# Shaping a nanobody against a DUF493 protein

The target was a DUF493 domain-containing protein from Bacteroidota, possibly just one domain of it. Its site combined strands bearing lysines and hydrophobic side chains, an aromatic patch formed partly by helices, and the C-terminal tail.

Target sequence: MNAKFDLSSFREKLDAHSSFPTLYMFKFIVPKGKENQLASLLPNNEMKLKASSKGTYISATIQVMMPSSDAIIDVYLRASKIDGVIAL

Starting nanobody: QVQLVESGGGVVQPGRSLRLSCAASGFTISDYTGGWYRQAPGKQRELVASIAAKTGLTNYADSVKGRFTISRDNSKNTMYLQMNSLKPEDTAVYYCATLDDYDGDIYDYWGQGTQVTVSS

A model of the two together, with the target as the first chain:
Amino acid sequence: MNAKFDLSSFREKLDAHSSFPTLYMFKFIVPKGKENQLASLLPNNEMKLKASSKGTYISATIQVMMPSSDAIIDVYLRASKIDGVIAL
Amino acid sequence: QVQLVESGGGVVQPGRSLRLSCAASGFTISDYTGGWYRQAPGKQRELVASIAAKTGLTNYADSVKGRFTISRDNSKNTMYLQMNSLKPEDTAVYYCATLDDYDGDIYDYWGQGTQVTVSS
């Protein structure tokens, strides 16, 4: 984990504002060809894809019932390892 | 009145460091996911590093991991890219950008770019 960001602040916001389990909306920017890698992080969930107006990247939206703040954070950490994927 | 201005590029020898700055005016840079991209001659623009507005999570291209660090200084409304251990293959025009999602559409805003040249 890079020392330049503080996920503990995000965890605190999640714990303070969510009653788990909760329906959580993930949004990512995905380069062409990386859609399946992203989808594999949340198997059996529908991922909605929308191409940018110029076709250079894809908006990916996934709504998932998440059991805890730790589960949400784990998705973000795993997504961050996919080259070119940006969490929104 | 919205503007992103990159600075800090230059010509350096391999192994040296540069810090790029991306100064925002007309909006608060930390409200938006930020990114640094680069484009070498004859190549497609590629994401180098990003920092998410919501989570603060950073992401890096494999080619720069461990060498580059993205950061923000909110008091200066500025995003940075610290580039250490520079290699000739890092030579490119570097662009900063902000990204937002509104109703499923991606809205991006780009600076003009700053040249980084790493030559032996």

All structures here were computed, so every binding effect is a prediction, not a measurement. Numbering is sequential along each chain, not by an antibody scheme.

Initially, the binder's CDR2 lay against target F5, F10, Y76 and the tail (I86 to L88), while CDR3 met target K27, I29, K50 and Y57. Each design changed binder residues in the reference, meaning the best design so far.

## 1. K54R, L57I, Y107F

K54 touched target F10 and L88, L57 touched F5, Y76 and S80, and Y107 had no steady partner. Computed binding stayed about level, and the start remained the reference. In a shifted pose, R54 hydrogen-bonded to the target backbone at M25 and L88, while I57 met F5, L7, F10 and Y76. Losses, including binder T55's contact with target Y76, may have offset these gains.

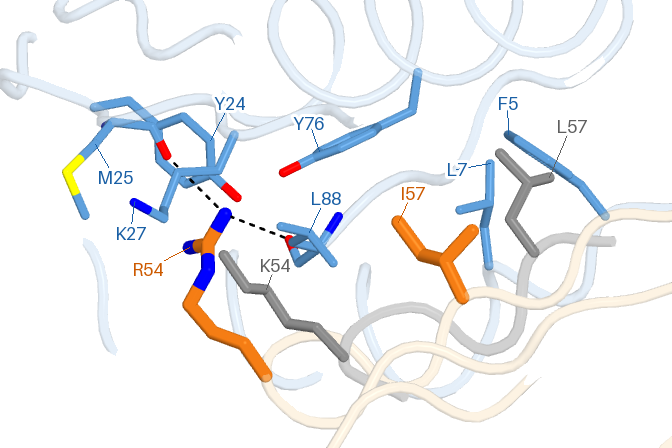
L57I and K54R near target F5, M25, Y76 and L88, with old side chains gray, new ones orange and target residues blue. The close-ups each come from a single predicted structure, whose polar contacts are dashed; some don't hold up in repeat predictions, and the text doesn't count them.

## 2. T55Y, G104A, D105I

T55 rested on target F10 and Y76, G104 grazed K27, K50 and S59, and D105 formed a salt bridge with K50. The modelled interaction got weaker. No reliable pose emerged, so the lost charge pair and tyrosine's bulk were only possible causes.

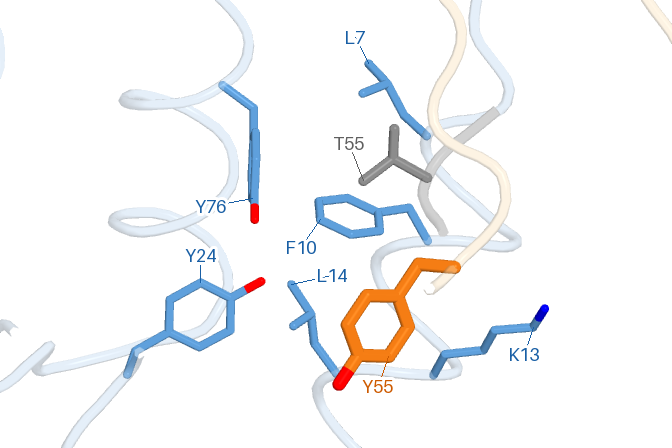
T55Y near target F10 and Y76.

## 3. T55V, N59S, D105Y

Besides altering T55 and D105 again, this design replaced N59, which touched target S80 and hydrogen-bonded to the V85 backbone. It was predicted to bind worse. V55 kept only target F10, binder S59 met F5 instead of S80, and Y105 merely brushed K50. Thinner packing and the missing salt bridge plausibly contributed.

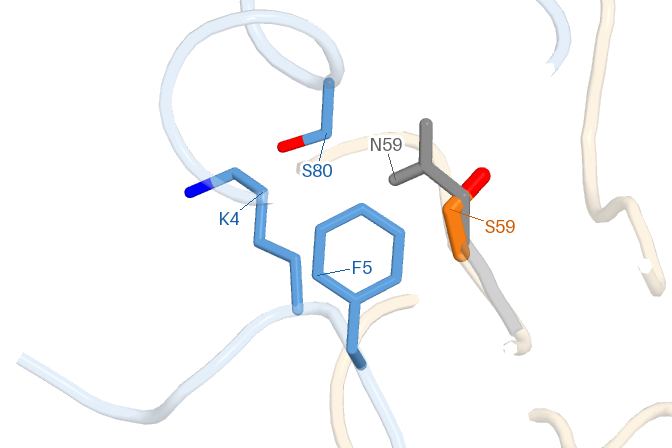
N59S near target F5 and S80, with the old binder overlaid on the new pose.

## 4. K54I, L57I, I106P

K54 and L57 bordered the target's aromatic patch, and I106 lay against target I29 and Y57. Computed binding went down. The binder could not be placed confidently; proline's restricted backbone may have distorted CDR3.

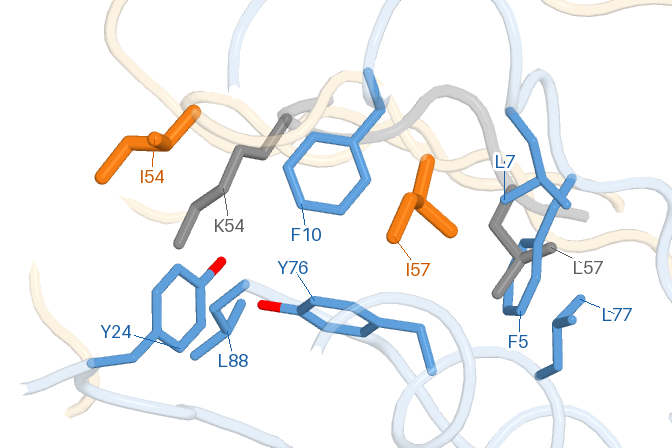
L57I and K54I near target F5, F10, Y76 and L88.

## 5. L57T, N59I

Both old residues touched target S80, with L57 also reaching F5 and Y76, and N59 the V85 backbone. The pair of changes was computed to be unfavorable, leaving the pose uncertain. Small, polar threonine perhaps suited the aromatic patch poorly.

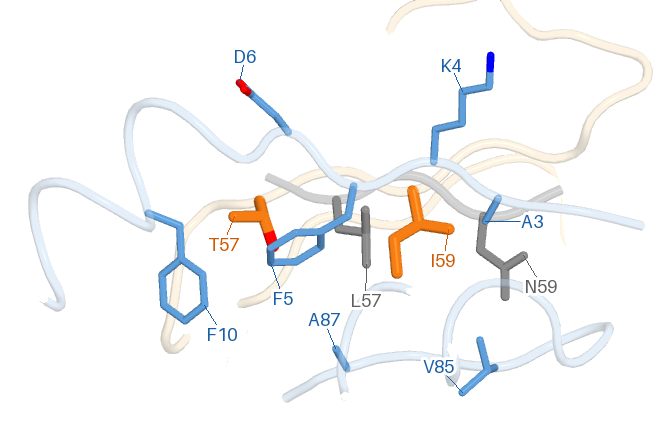
N59I and L57T near target F5, F10 and V85.

## 6. S50N, T58V, D108N

S50 sat against target I86, T58 skimmed N2, F5 and S80, and D108 hydrogen-bonded to Y57. The modelled interaction weakened. Without a dependable pose, crowding of target I86 by the larger asparagine remained a guess.

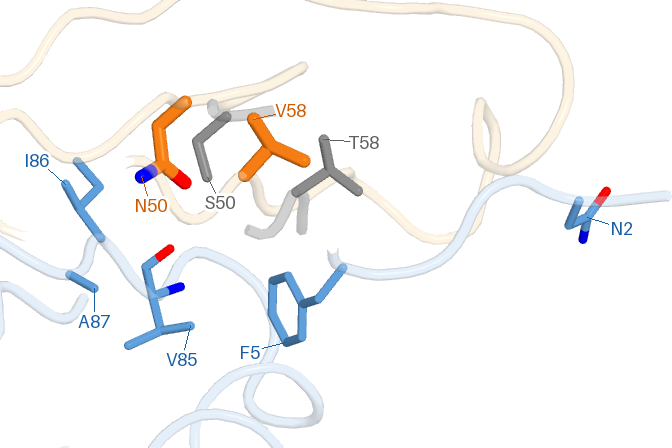
T58V and S50N near target N2, F5 and I86.

## 7. L57I, D100G, I106V

L57 touched target F5, Y76 and S80, D100 lacked a steady partner, and I106 touched I29 and Y57. Predicted binding was essentially unchanged, so the reference stood. I57 retained only target F5, while V106 kept both partners and added L88, suggesting that gains balanced losses.

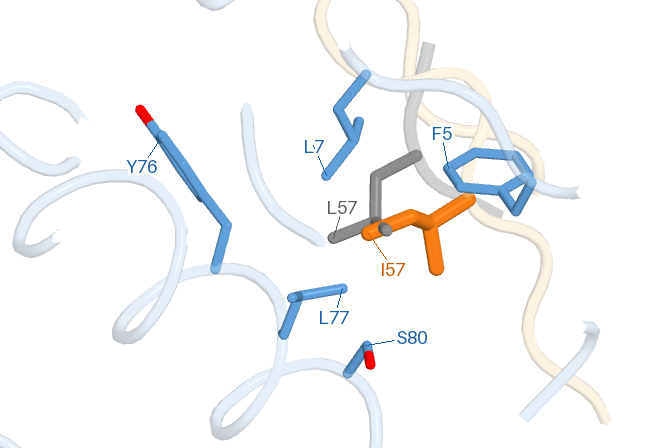
L57I near target F5, Y76 and S80.

## 8. T33Y, D108L

T33, in CDR1, leaned on target L88, and D108 hydrogen-bonded to target Y57. This design was predicted to bind worse and had no trustworthy pose. Tyrosine may have been too large beside the tail, and leucine's side chain could not replace the hydrogen bond.

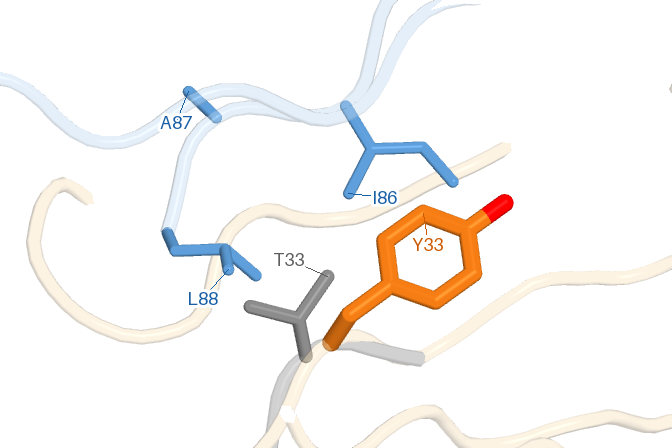
T33Y near target I86, A87 and L88.

## 9. L99P, I106T

L99 and I106 both covered target I29, and I106 also met Y57. Computed binding fell, with no clear placement. The changes probably eroded CDR3's hydrophobic face, and proline may also have bent the loop.

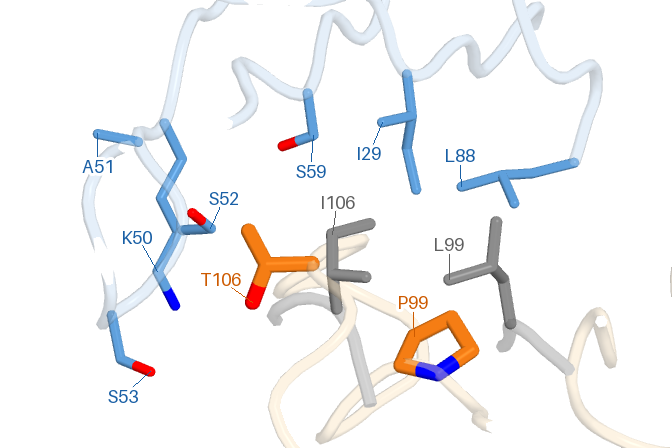
I106T and L99P near target I29, S52 and S59.

## 10. D101V, G104A

D101 formed a salt bridge with target K27, hydrogen-bonded to S59 and touched L88; G104 lightly met K27, K50 and S59. The combination was computed to be unfavorable. The pose was unresolved, but removing a carboxylate beside lysine was a likely cost.

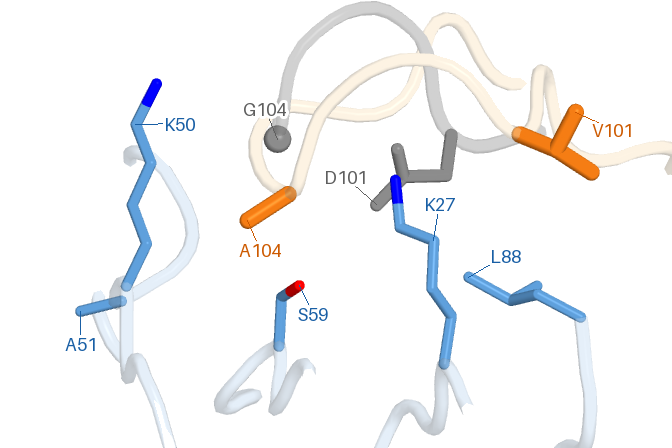
D101V and G104A near target K27, K50 and S59.

## 11. T33S, L57I, N59I

T33 touched target L88, L57 the aromatic patch, and N59 both S80 and the V85 backbone. The modelled interaction got stronger, and this design became the reference.

The pose shifted: S33 hydrogen-bonded to the target's A87 backbone, I57 met F5, F10 and Y76, and I59 lay against S80 and V85. The two isoleucines plausibly formed a continuous hydrophobic surface. N59I had also appeared in design 5, so its value may have depended on its neighbors.

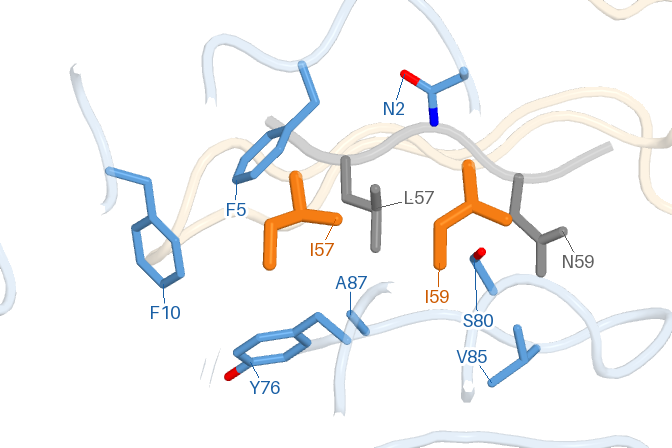
L57I and N59I near target F5, F10, Y76, S80 and V85.

## 12. S33I, D101W

S33 bonded to the target's A87 backbone, while D101 engaged target K27 and S59. The design was predicted to bind far worse than the new reference. No credible pose remained, probably because bulky hydrophobic groups had replaced small polar ones at closely fitted sites.

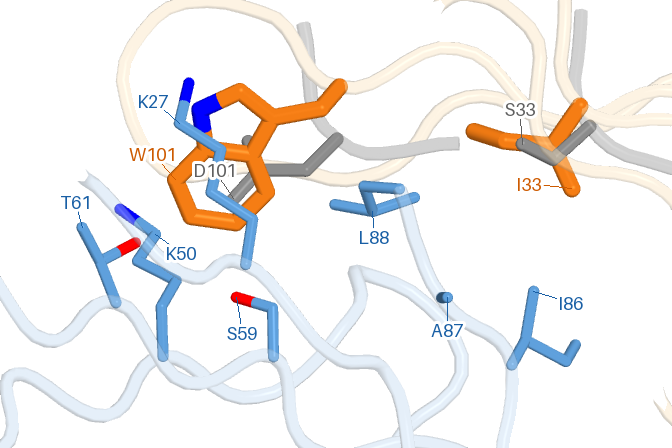
D101W and S33I near target K27, S59 and A87.

## 13. D101E, G104D, I106P

D101 held target K27 and S59, G104 grazed K50, and I106 now spanned A51, S52 and Y57 to S59. Computed binding went down. In a shifted pose, D104 gained a salt bridge with target K50, but E101 scarcely reached K27 and P106 kept only Y57. Negative charge alone seemed insufficient at position 101, although lost packing could also explain the result.

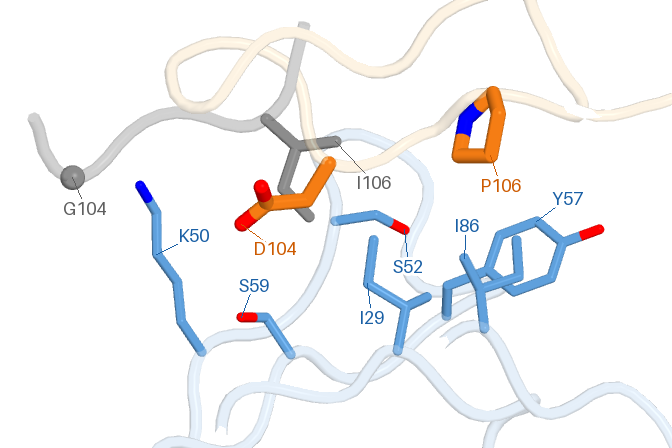
I106P and G104D near target K50, Y57 and S59, with the old binder overlaid on the new pose.

## 14. K54R, D103G, Y107F

None of the three old residues had a steady target contact in the reference. The changes were computed to be favorable and were carried forward. R54 touched target L88 and hydrogen-bonded to the M25 and L88 backbones, while G103 and F107 made no lasting contact. Arginine's several hydrogen-bond donors offered a plausible reason, but the same bonds brought no net gain in design 1, so the altered surroundings or D103G may have mattered.

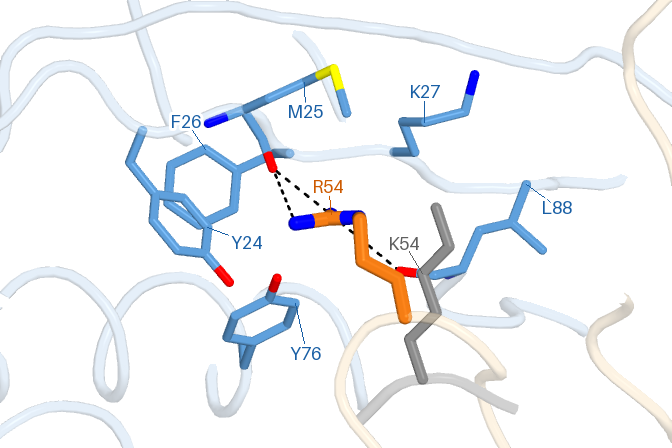
K54R near target M25 and L88.

## 15. T55K, Y102I

T55 touched target F10, and Y102 had no steady partner. The modelled interaction held about even, and neither change was kept. K55 added target Y76 and a hydrogen bond to the L88 backbone, while I102 stayed unengaged. Binder R54 lost both backbone bonds, suggesting that the neighboring cations competed.

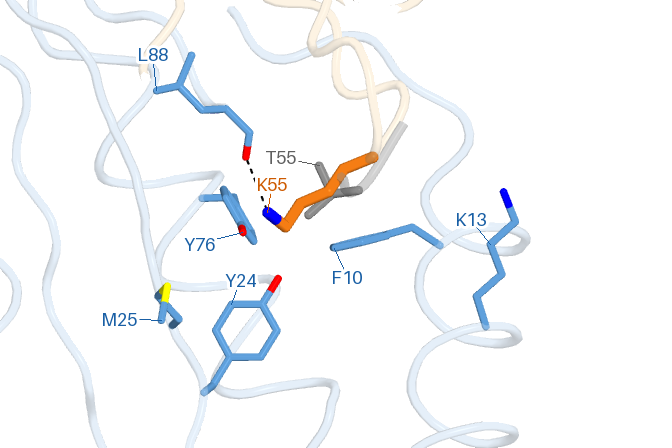
T55K near target F10, Y76 and L88.

## 16. T58E, I106V

T58 only brushed target K4 and F5, and I106 touched A51, S52 and S59. Computed binding went up, making this the reference. E58 lay against target K4 and formed a backbone-to-backbone hydrogen bond with it, while V106 kept its partners and added K50. Strand-like pairing, perhaps helped by glutamate's charge near lysine, may explain the gain, though neither change was tested alone.

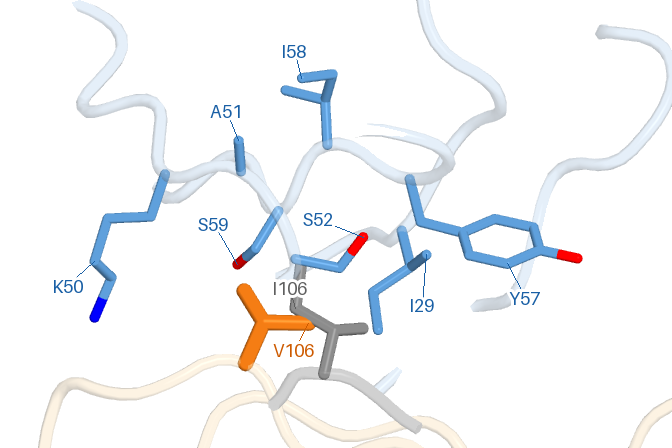
I106V near target K50, A51, S52 and S59.

## What this target wants

Design 16 was the best overall and was predicted to bind far better than the start, with a confidently modelled interface. It carried T33S, K54R, L57I, T58E, N59I, D103G, I106V and Y107F.

Final nanobody: QVQLVESGGGVVQPGRSLRLSCAASGFTISDYSGGWYRQAPGKQRELVASIAARTGIEIYADSVKGRFTISRDNSKNTMYLQMNSLKPEDTAVYYCATLDDYGGDVFDYWGQGTQVTVSS

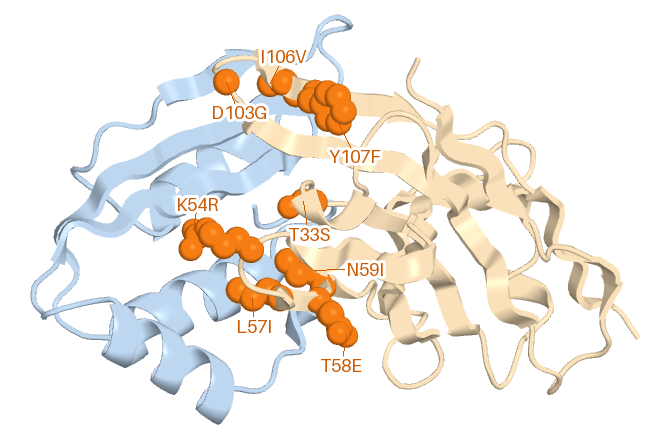
The final complex, with the target pale blue, the binder pale orange and side chains differing from the start as orange spheres.

The predictions favored hydrophobic binder residues at 57 and 59, covering target F5, F10, Y76, S80 and V85. Beside them, binder E58 and Y60 paired backbones with target K4 and N2, and L47 and S50 covered target I86. Serine at 33 and arginine at 54 accompanied gains, although their contacts did not persist in the final model.

In CDR3, the predictions favored aspartate at 101, engaging target K27, K50 and S59, and glycine at 104. Aliphatic side chains suited 99 and 106, against target I29, Y57 and the stretch from K50 to S52.

Because changes came in groups, the warnings are tentative. The predictions argued against bulk at binder position 33, threonine at 57, proline at 99 or 106, and replacing D101 or D105.